The site on this WapI family immunity protein, from an unclassified Planococcus, mixes two kinds of chemistry. Exposed tryptophans and a methionine lie among aspartates and glutamates, so a binder has to cover greasy surface while accommodating charges that would otherwise sit in water. Our binder is a 113-residue nanobody. Every structure here is a computed model of the pair, and every outcome is a prediction drawn from such models.

Target sequence: MKVHILGEQAETQIEVLKRSYPKSVDFWDANWLDTMIIIKIPGYSAHFDAQLRADEFRDFHKQLKEMNKRLKRKVELTSMEGVIDVQGRINLLGRIVWKVETQYPVGTGAVLTFEFDSDQSFVPPLLKELEGVLTNYPVIGTP

Starting nanobody: QVQLQESGGGLVQAGGSLRLSCAASGNDYRRMAIGWYRQAPGKEREFVAAISYNGKTEYADSVKGRFTISRDNAKNTVYLQMNSLKPEDTAVYYCASATRKYWGQGTQVTVSS

Folding the sequences together gives this model.
């Protein structure tokens, strides 16, 4: 299952591969997902494994729905270990600025930070992709 | 590559307080999420609290309002302040990376009535 954050001369892809701990049923262990992160921007590309959480995708999806309805102007995908953090901000004209920061390996590796422009027309396809991820990898349990 | 060491456990009366510390050594923990877990005899390990690399906290319902997790990145240390302790809090407490890759050895907390 893939999600694409797309814009002008830039893309950030997150591919969800499997649950990291498929036998776990509690919220804290069960919601870790093995992922692949792919970045393509002018002059740079990156491709690396990362662990992200199903509840992080759920929260991003909720915020993105609210932004698409103009109830909020900012969305975040915030990873618990900062392997990838994404922030989107929409203006009154429907233009979105995406800010992305990654680090690989987590803790000691290079940090890649970039921005790119997009617009609200890219949001509905991203919402559909996120819904697909959450259907296949629902949040399990509660805190 | 990362080593976690708990300290601060001990025996305390009900209603008392303890502060656990999780010291990390190695160079890669600064962006790690750190959690506290506990295991009472004959029970499964359970989540207690976690703190993200940038300071966002999460708590199990059983400890909300009584326990506070914090981090001091200059000292490479995560703390668990445990207030209003109850006999039910008696367990071995472990710090771990939130992805469960690195674990400390555990520290015993015993709360007597």
């Amino acid at each position: 299952m893939k999600v694409h954050i797309l814009g002008e001369q830039a893309e950030t892809q997150i591919e969800v591969l499997k649950r990291s701990y498929p036998k776990s049923v509690d919220f804290w262990d069960a919601n870790w997902l093995d992922t692949m992160i792919i970045i393509k921007i002018p002059g740079y590309s990156a491709h690396f494994d990362a662990q992200l959480r199903a509840d992080e995708f759920r929260d991003f999806h909720k915020q993105l729905k609210e932004m698409n309805k103009r109830l909020k102007r900012k969305v975040e995908l915030t990873s618990m270990e900062g392997v990838i953090d994404v922030q989107g901000r929409i203006n009154l004209l429907g233009r979105i600025v995406w800010k992305v920061e990654t680090q690989y390996p987590v803790g000691t590796g290079a940090v890649l930070t970039f921005e790119f422009d997009s617009d609200q027309s890219f949001v509905p396809p991203l919402l559909k992709e996120l819904e697909g991820v959450l259907t296949n990898y629902p949040v399990i349990g509660t805190p | 590559q990362v080593q976690l060491q708990e300290s601060g456990g001990g025996l305390v009366q009900a209603g008392g307080s303890l502060r656990l510390s999780c010291a990390a050594s190695g160079n890669d923990y600064r962006r790690m999420a750190i959690g506290w877990y506990r295991q009472a005899p004959g029970k499964e390990r359970e989540f207690v609290a976690a703190i993200s690399y940038n300071g966002k906290t999460e708590y199990a319902d059983s400890v909300k309002g009584r326990f506070t997790i914090s981090r001091d990145n200059a000292k490479n240390t995560v703390y668990l302040q445990m207030n209003s302790l109850k006999p039910e809090d008696t367990a071995v407490y472990y710090c771990a990376s939130a992805t469960r890759k690195y674990w400390g050895q555990g520290t015993q907390v015993t709360v007597s009535s």

Numbering runs sequentially along each chain, without an antibody scheme, and residues belong to the binder unless marked as the target's. At the start, the binding loops CDR1, CDR2 and CDR3 all reach the target's M80, while framework F47 and CDR2's E58 rest on target W28. Each round is compared with the incumbent, the best design so far, which stays unless beaten.

In round 1, N27D/Y53W/Y59W likely leaves complex formation about the same. In CDR2, W53 keeps the tyrosine's backbone hydrogen bond to target M80 and its packing on target E81 and G82, but loses the hydrogen bond to target D85, which therefore seems dispensable. Positions 27 and 59 are peripheral.

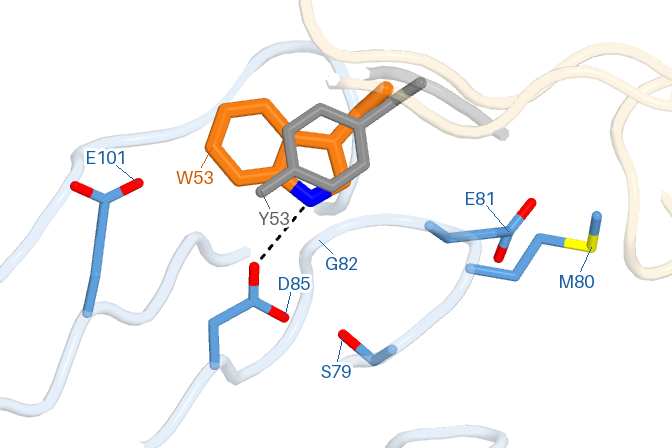
Y53W near target M80, E81, G82 and D85, with the old side chain gray, the new one orange and target residues blue. The close-ups each come from a single predicted structure, whose polar contacts are dashed; only those that persist from model to model count as bonds in the text.

Round 2 tries R31H/A33N/E58D, and the predicted affinity is severely compromised. The variant has no reliable placement, so we can only reason from what is removed. In CDR1, R31 formed a salt bridge with target E101, which the shorter, mostly neutral histidine is unlikely to reproduce. Asparagine puts a polar group where A33 packed on target M80 and E81, and aspartate shortens the reach toward target W28.

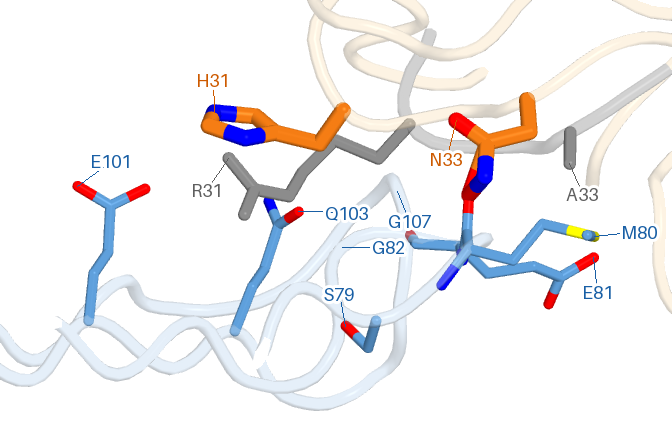
R31H and A33N with target M80, E81, G82 and E101.

Binding after round 3's D28G/Y53G/N54S is predicted to be much weaker, and the model cannot place the binder with confidence. Glycine removes the ring that lay on target E81 and G82 and the side chain that touched target G107. It may also loosen both CDR1 and CDR2.

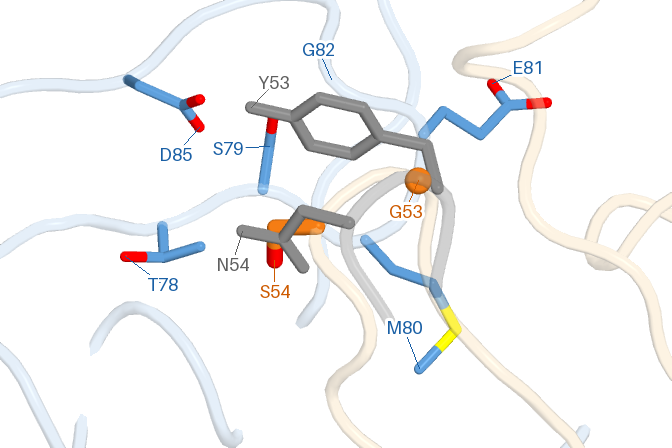
Y53G and N54S with target T78, E81, G82 and D85.

In round 4, D28N/R31L/Y53E likely disfavors complex formation. Again the docking is uncertain, but charge offers an explanation: leucine cannot pair with target E101, and E53 would bring a carboxylate toward target E81 and D85.

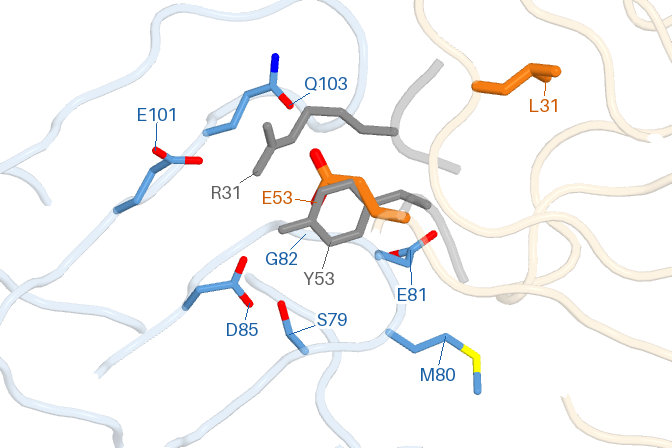
Y53E and R31L with target E81, D85 and E101.

Round 5 tests D28I/M32I/N54K, for which the computed affinity is improved. N54 only grazed target T78, whereas K54 forms a salt bridge with target D85, a natural match on an acidic surface. The isoleucines touch little, but CDR1 rearranges: Y29 and R30 engage target G107 as R31 lets go of target E101. Either the new charge or the reshaped loop could be responsible. All three changes enter the incumbent.

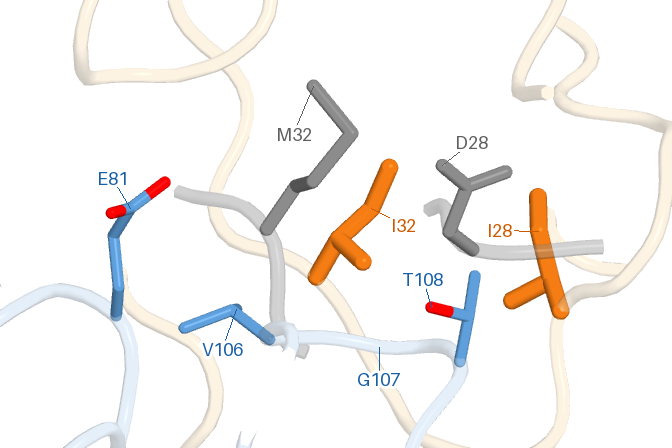
D28I and M32I beside target V106, G107 and T108.

Modelled binding after R30P/T99S/K101D, round 6, is essentially the same. Proline gives up R30's contacts with target Q103, G107 and V111. In CDR3, S99 keeps hydrogen bonds to target Y21 and E81 but loses the threonine's packing, and D101 makes no lasting contact. New salt bridges, from K54 to target E101 and from K56 to target E56, may offset the losses.

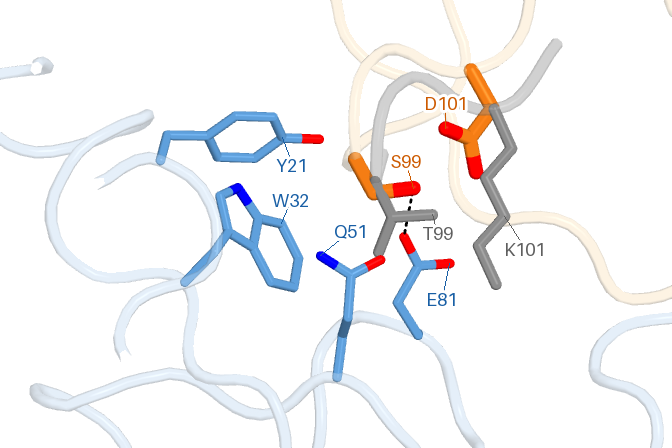
T99S and K101D with target Y21, W32, Q51 and E81.

In round 7, E58L/A98V/T99S likely favors complex formation. L58 covers target F27 as well as W28, and V98 in CDR3 reaches target W28 while still packing on target W32. Hydrocarbon plausibly suits these aromatic rings better than a carboxylate does, and valine fills more space than alanine. The binder also shifts, restoring R31's bridge to target E101 and leaving S99 almost out of contact, so credit cannot be assigned to one change. This becomes the incumbent.

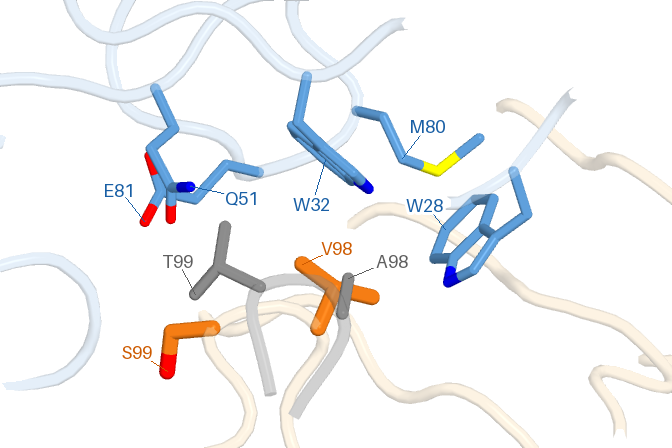
A98V and T99S with target W28, W32, M80 and E81.

For round 8's A50L/S52L/V98L, predicted affinity falls steeply, and no trustworthy complex emerges. A50 and V98 already touch target W28, and S52 touches target M80. Enlarging all three probably overfills the space, however well leucine matches the surface chemically.

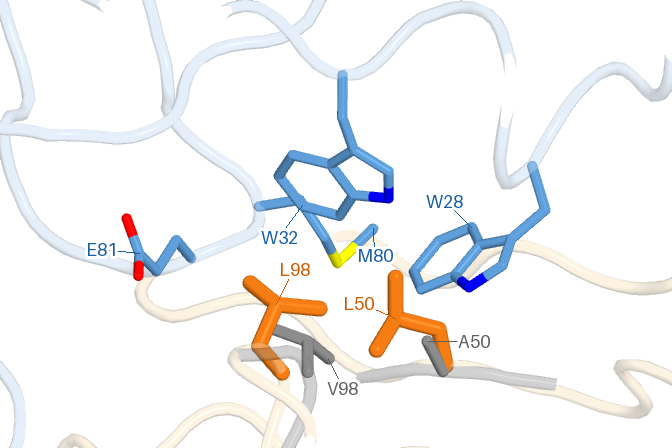
V98L and A50L, laid onto the incumbent's pose, with target W28, W32 and M80.

Binding after A33P/Y59I/K101D, in round 9, is predicted to be stronger. P33 keeps the alanine's contact with target E81 and adds target V106, while A50 gains target M80. Proline's compact ring may both fill a gap and stiffen CDR1. I59 only brushes target P143 and D101 stays clear of the target, making proline the likeliest contributor, though it is not tested alone. All three are carried forward.

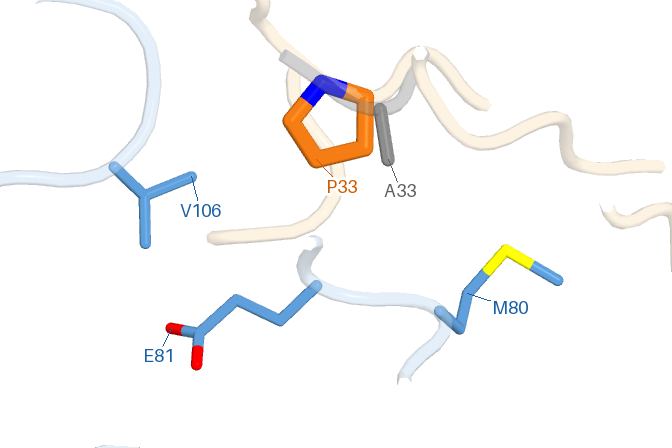
A33P with target M80, E81 and V106.

In round 10, R30P/I34M/I59Y likely makes little difference to complex formation. P30 trades a backbone hydrogen bond with target G107 for packing on the same residue, position 34 stays off the interface, and tyrosine at 59 is as marginal as isoleucine. Arginine at 30 again appears replaceable.

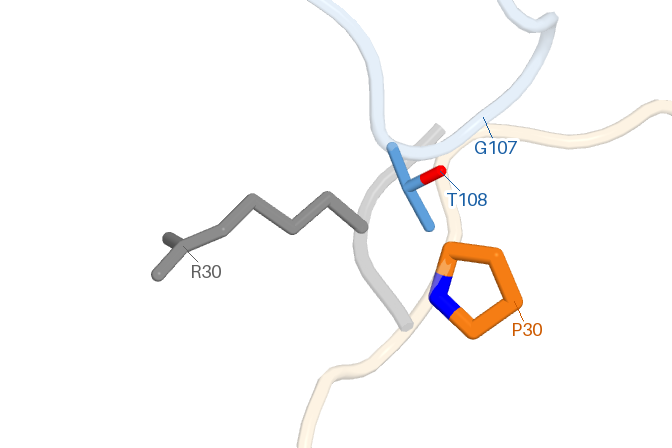
R30P beside target G107 and T108.

Round 11 brings S52T/L58V/R100K, and the expected affinity is compromised. T52 still meets target M80, and K100 preserves CDR3's salt bridge with target D29. V58 touches target W28 and M80 but no longer F27, suggesting that leucine's length matters. R31 also loses its backbone hydrogen bond to target G107.

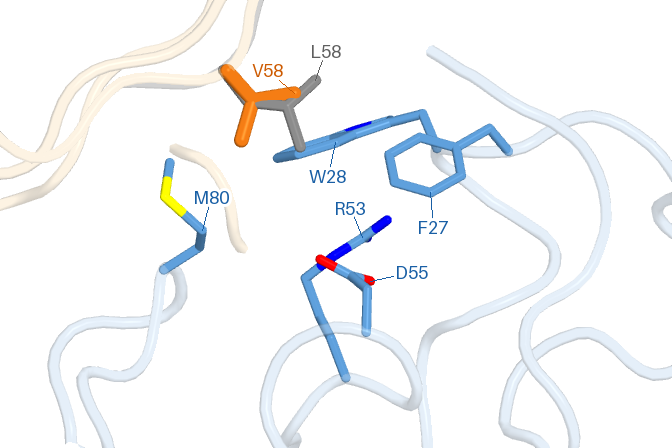
L58V with target F27, W28 and M80.

Computed binding after round 12's S52H/T57W/V98W is far weaker. H52 adds a hydrogen bond to the backbone of target S79 and W98 reaches target R53, while W57 finds no steady partner. Meanwhile, both framework Y37's hydrogen bond to target W28 and A50's packing on that ring disappear. The bulky residues seem to gain contacts at the expense of the central fit.

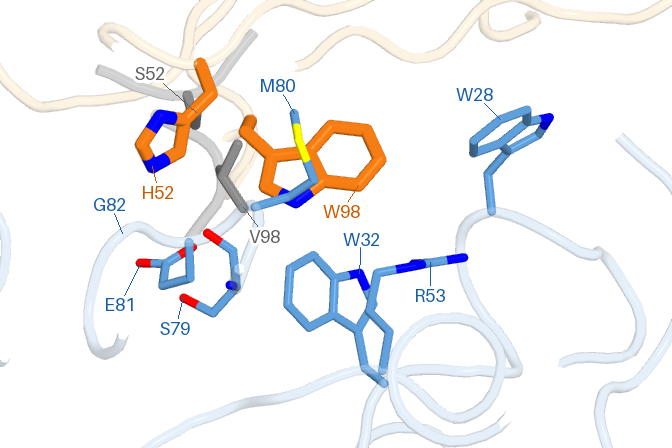
V98W and S52H with target W28, W32, R53, S79 and M80.

In round 13, R31S/A50V/I59T likely works against complex formation. V50 and T59 keep their predecessors' contacts, but S31 loses the arginine's hold on target E101, Q103 and G107. R30 takes over the bridge to target E101, while K54 and K56 lose their salt bridges. Moving the charge along the loop appears to be an incomplete substitute.

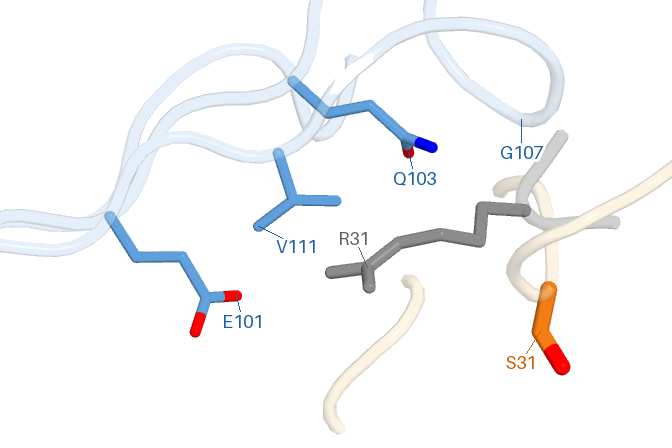
R31S with target E101, Q103 and G107.

With R30K/S52L/L58E in round 14, predicted affinity is heavily compromised. E58 returns a charge to the aromatic patch and loses target F27, and K30 drops the backbone bond to target G107. L52 still touches target M80, but the binder moves, and Y37 and A50 lose their contacts with target W28, as in round 12.

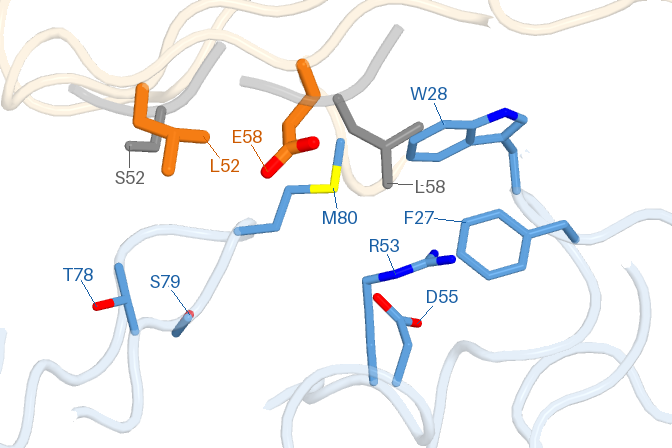
L58E and S52L with target F27, W28, D55 and M80.

Binding after R30Y/I32L/P33H, round 15, is modelled as much weaker. H33 gains a hydrogen bond to the backbone of target G82 but leaves target V106, and S52 comes off target M80. L32 packs on target G107, while Y30 loses the backbone bond there. Histidine may be too large for this spot, though the contacts alone hardly explain so large a drop.

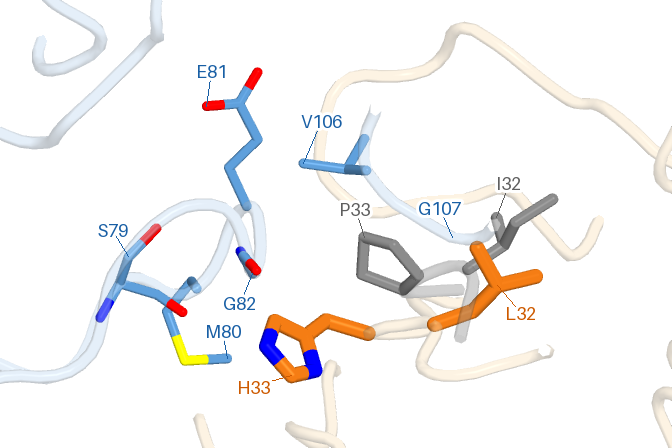
P33H and I32L with target E81, G82, V106 and G107.

In round 16, I51V/S52Y/I59Y likely disfavors complex formation strongly. Positions 51 and 59 lose only faint contacts. Y52 spreads over target E56, T78, S79 and M80, but the binder shifts, parting A50 from target M80 and K56 from target E56. Since I59Y was tolerated in round 10, suspicion falls mainly on the bulk at 52.

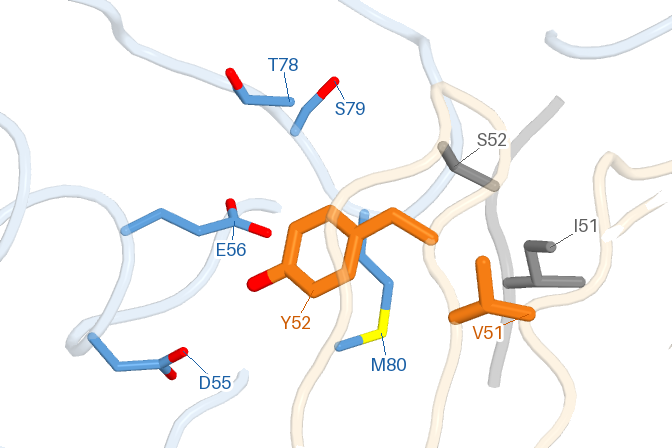
S52Y and I51V with target E56, T78, S79 and M80.

For round 17's R31Y/I32P/P33L, computed affinity is greatly reduced. Y31 keeps none of the arginine's contacts, P32 touches target V106, and L33 lies on target W32 and M80 instead of E81 and V106. The binder is displaced, and V98 loses target W28. Both the missing charge and the reshaped CDR1 probably contribute.

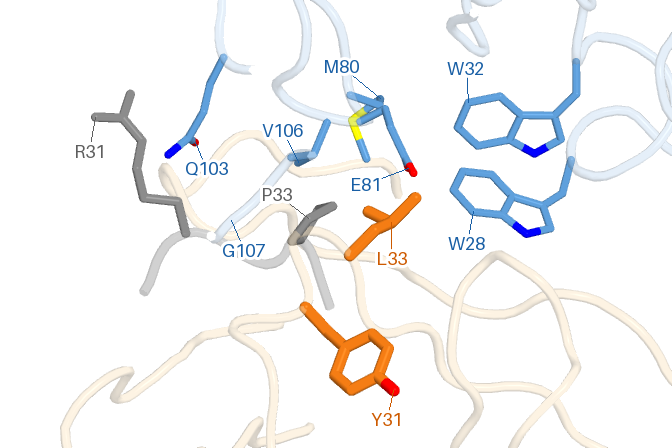
P33L and R31Y with target W32, M80, E81, Q103 and V106.

The best design overall is that of round 9, carrying D28I/M32I/A33P/N54K/E58L/Y59I/A98V/T99S/K101D. It is predicted to bind far better than the start, with moderate confidence in the modelled interface.

Final nanobody: QVQLQESGGGLVQAGGSLRLSCAASGNIYRRIPIGWYRQAPGKEREFVAAISYKGKTLIADSVKGRFTISRDNAKNTVYLQMNSLKPEDTAVYYCASVSRDYWGQGTQVTVSS

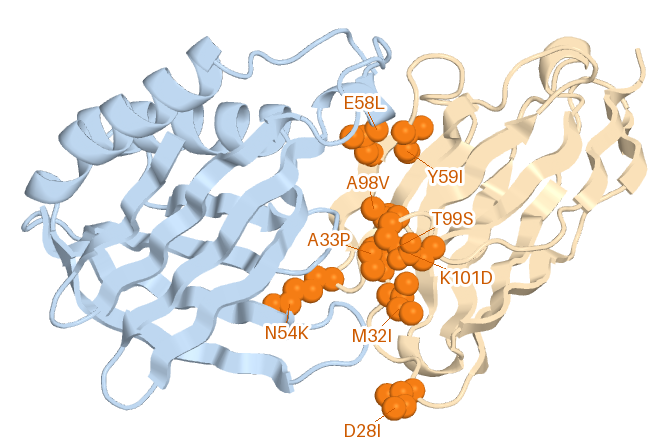
The whole final complex, with the target pale blue, the binder pale orange and the side chains that differ from the start as orange spheres.

Because changes come in groups, the lessons for single positions are inferences. The predictions favor a closely fitted hydrophobic center over the target's F27, W28, W32 and M80: leucine at 58, valine at 98, small residues at 50 and 52, and the framework aromatics Y37 and F47. Proline suits position 33, against target E81 and V106. Around that center they favor positive side chains facing the target's acids, with R31 and K54 at target E101, K56 at target E56 and R100 at target D29, along with CDR1 backbone bonds to target G107. Positions 30 and 59 look more forgiving, and 53 accepts either tyrosine or tryptophan.

The models argue against replacing R31, putting an acid at 58, putting glycine or an acid at 53, or adding bulk at 33, 52 or 98. On this target, a larger side chain can make new contacts and still accompany weaker predicted binding, apparently because it disturbs the fit around the target's W28 and M80.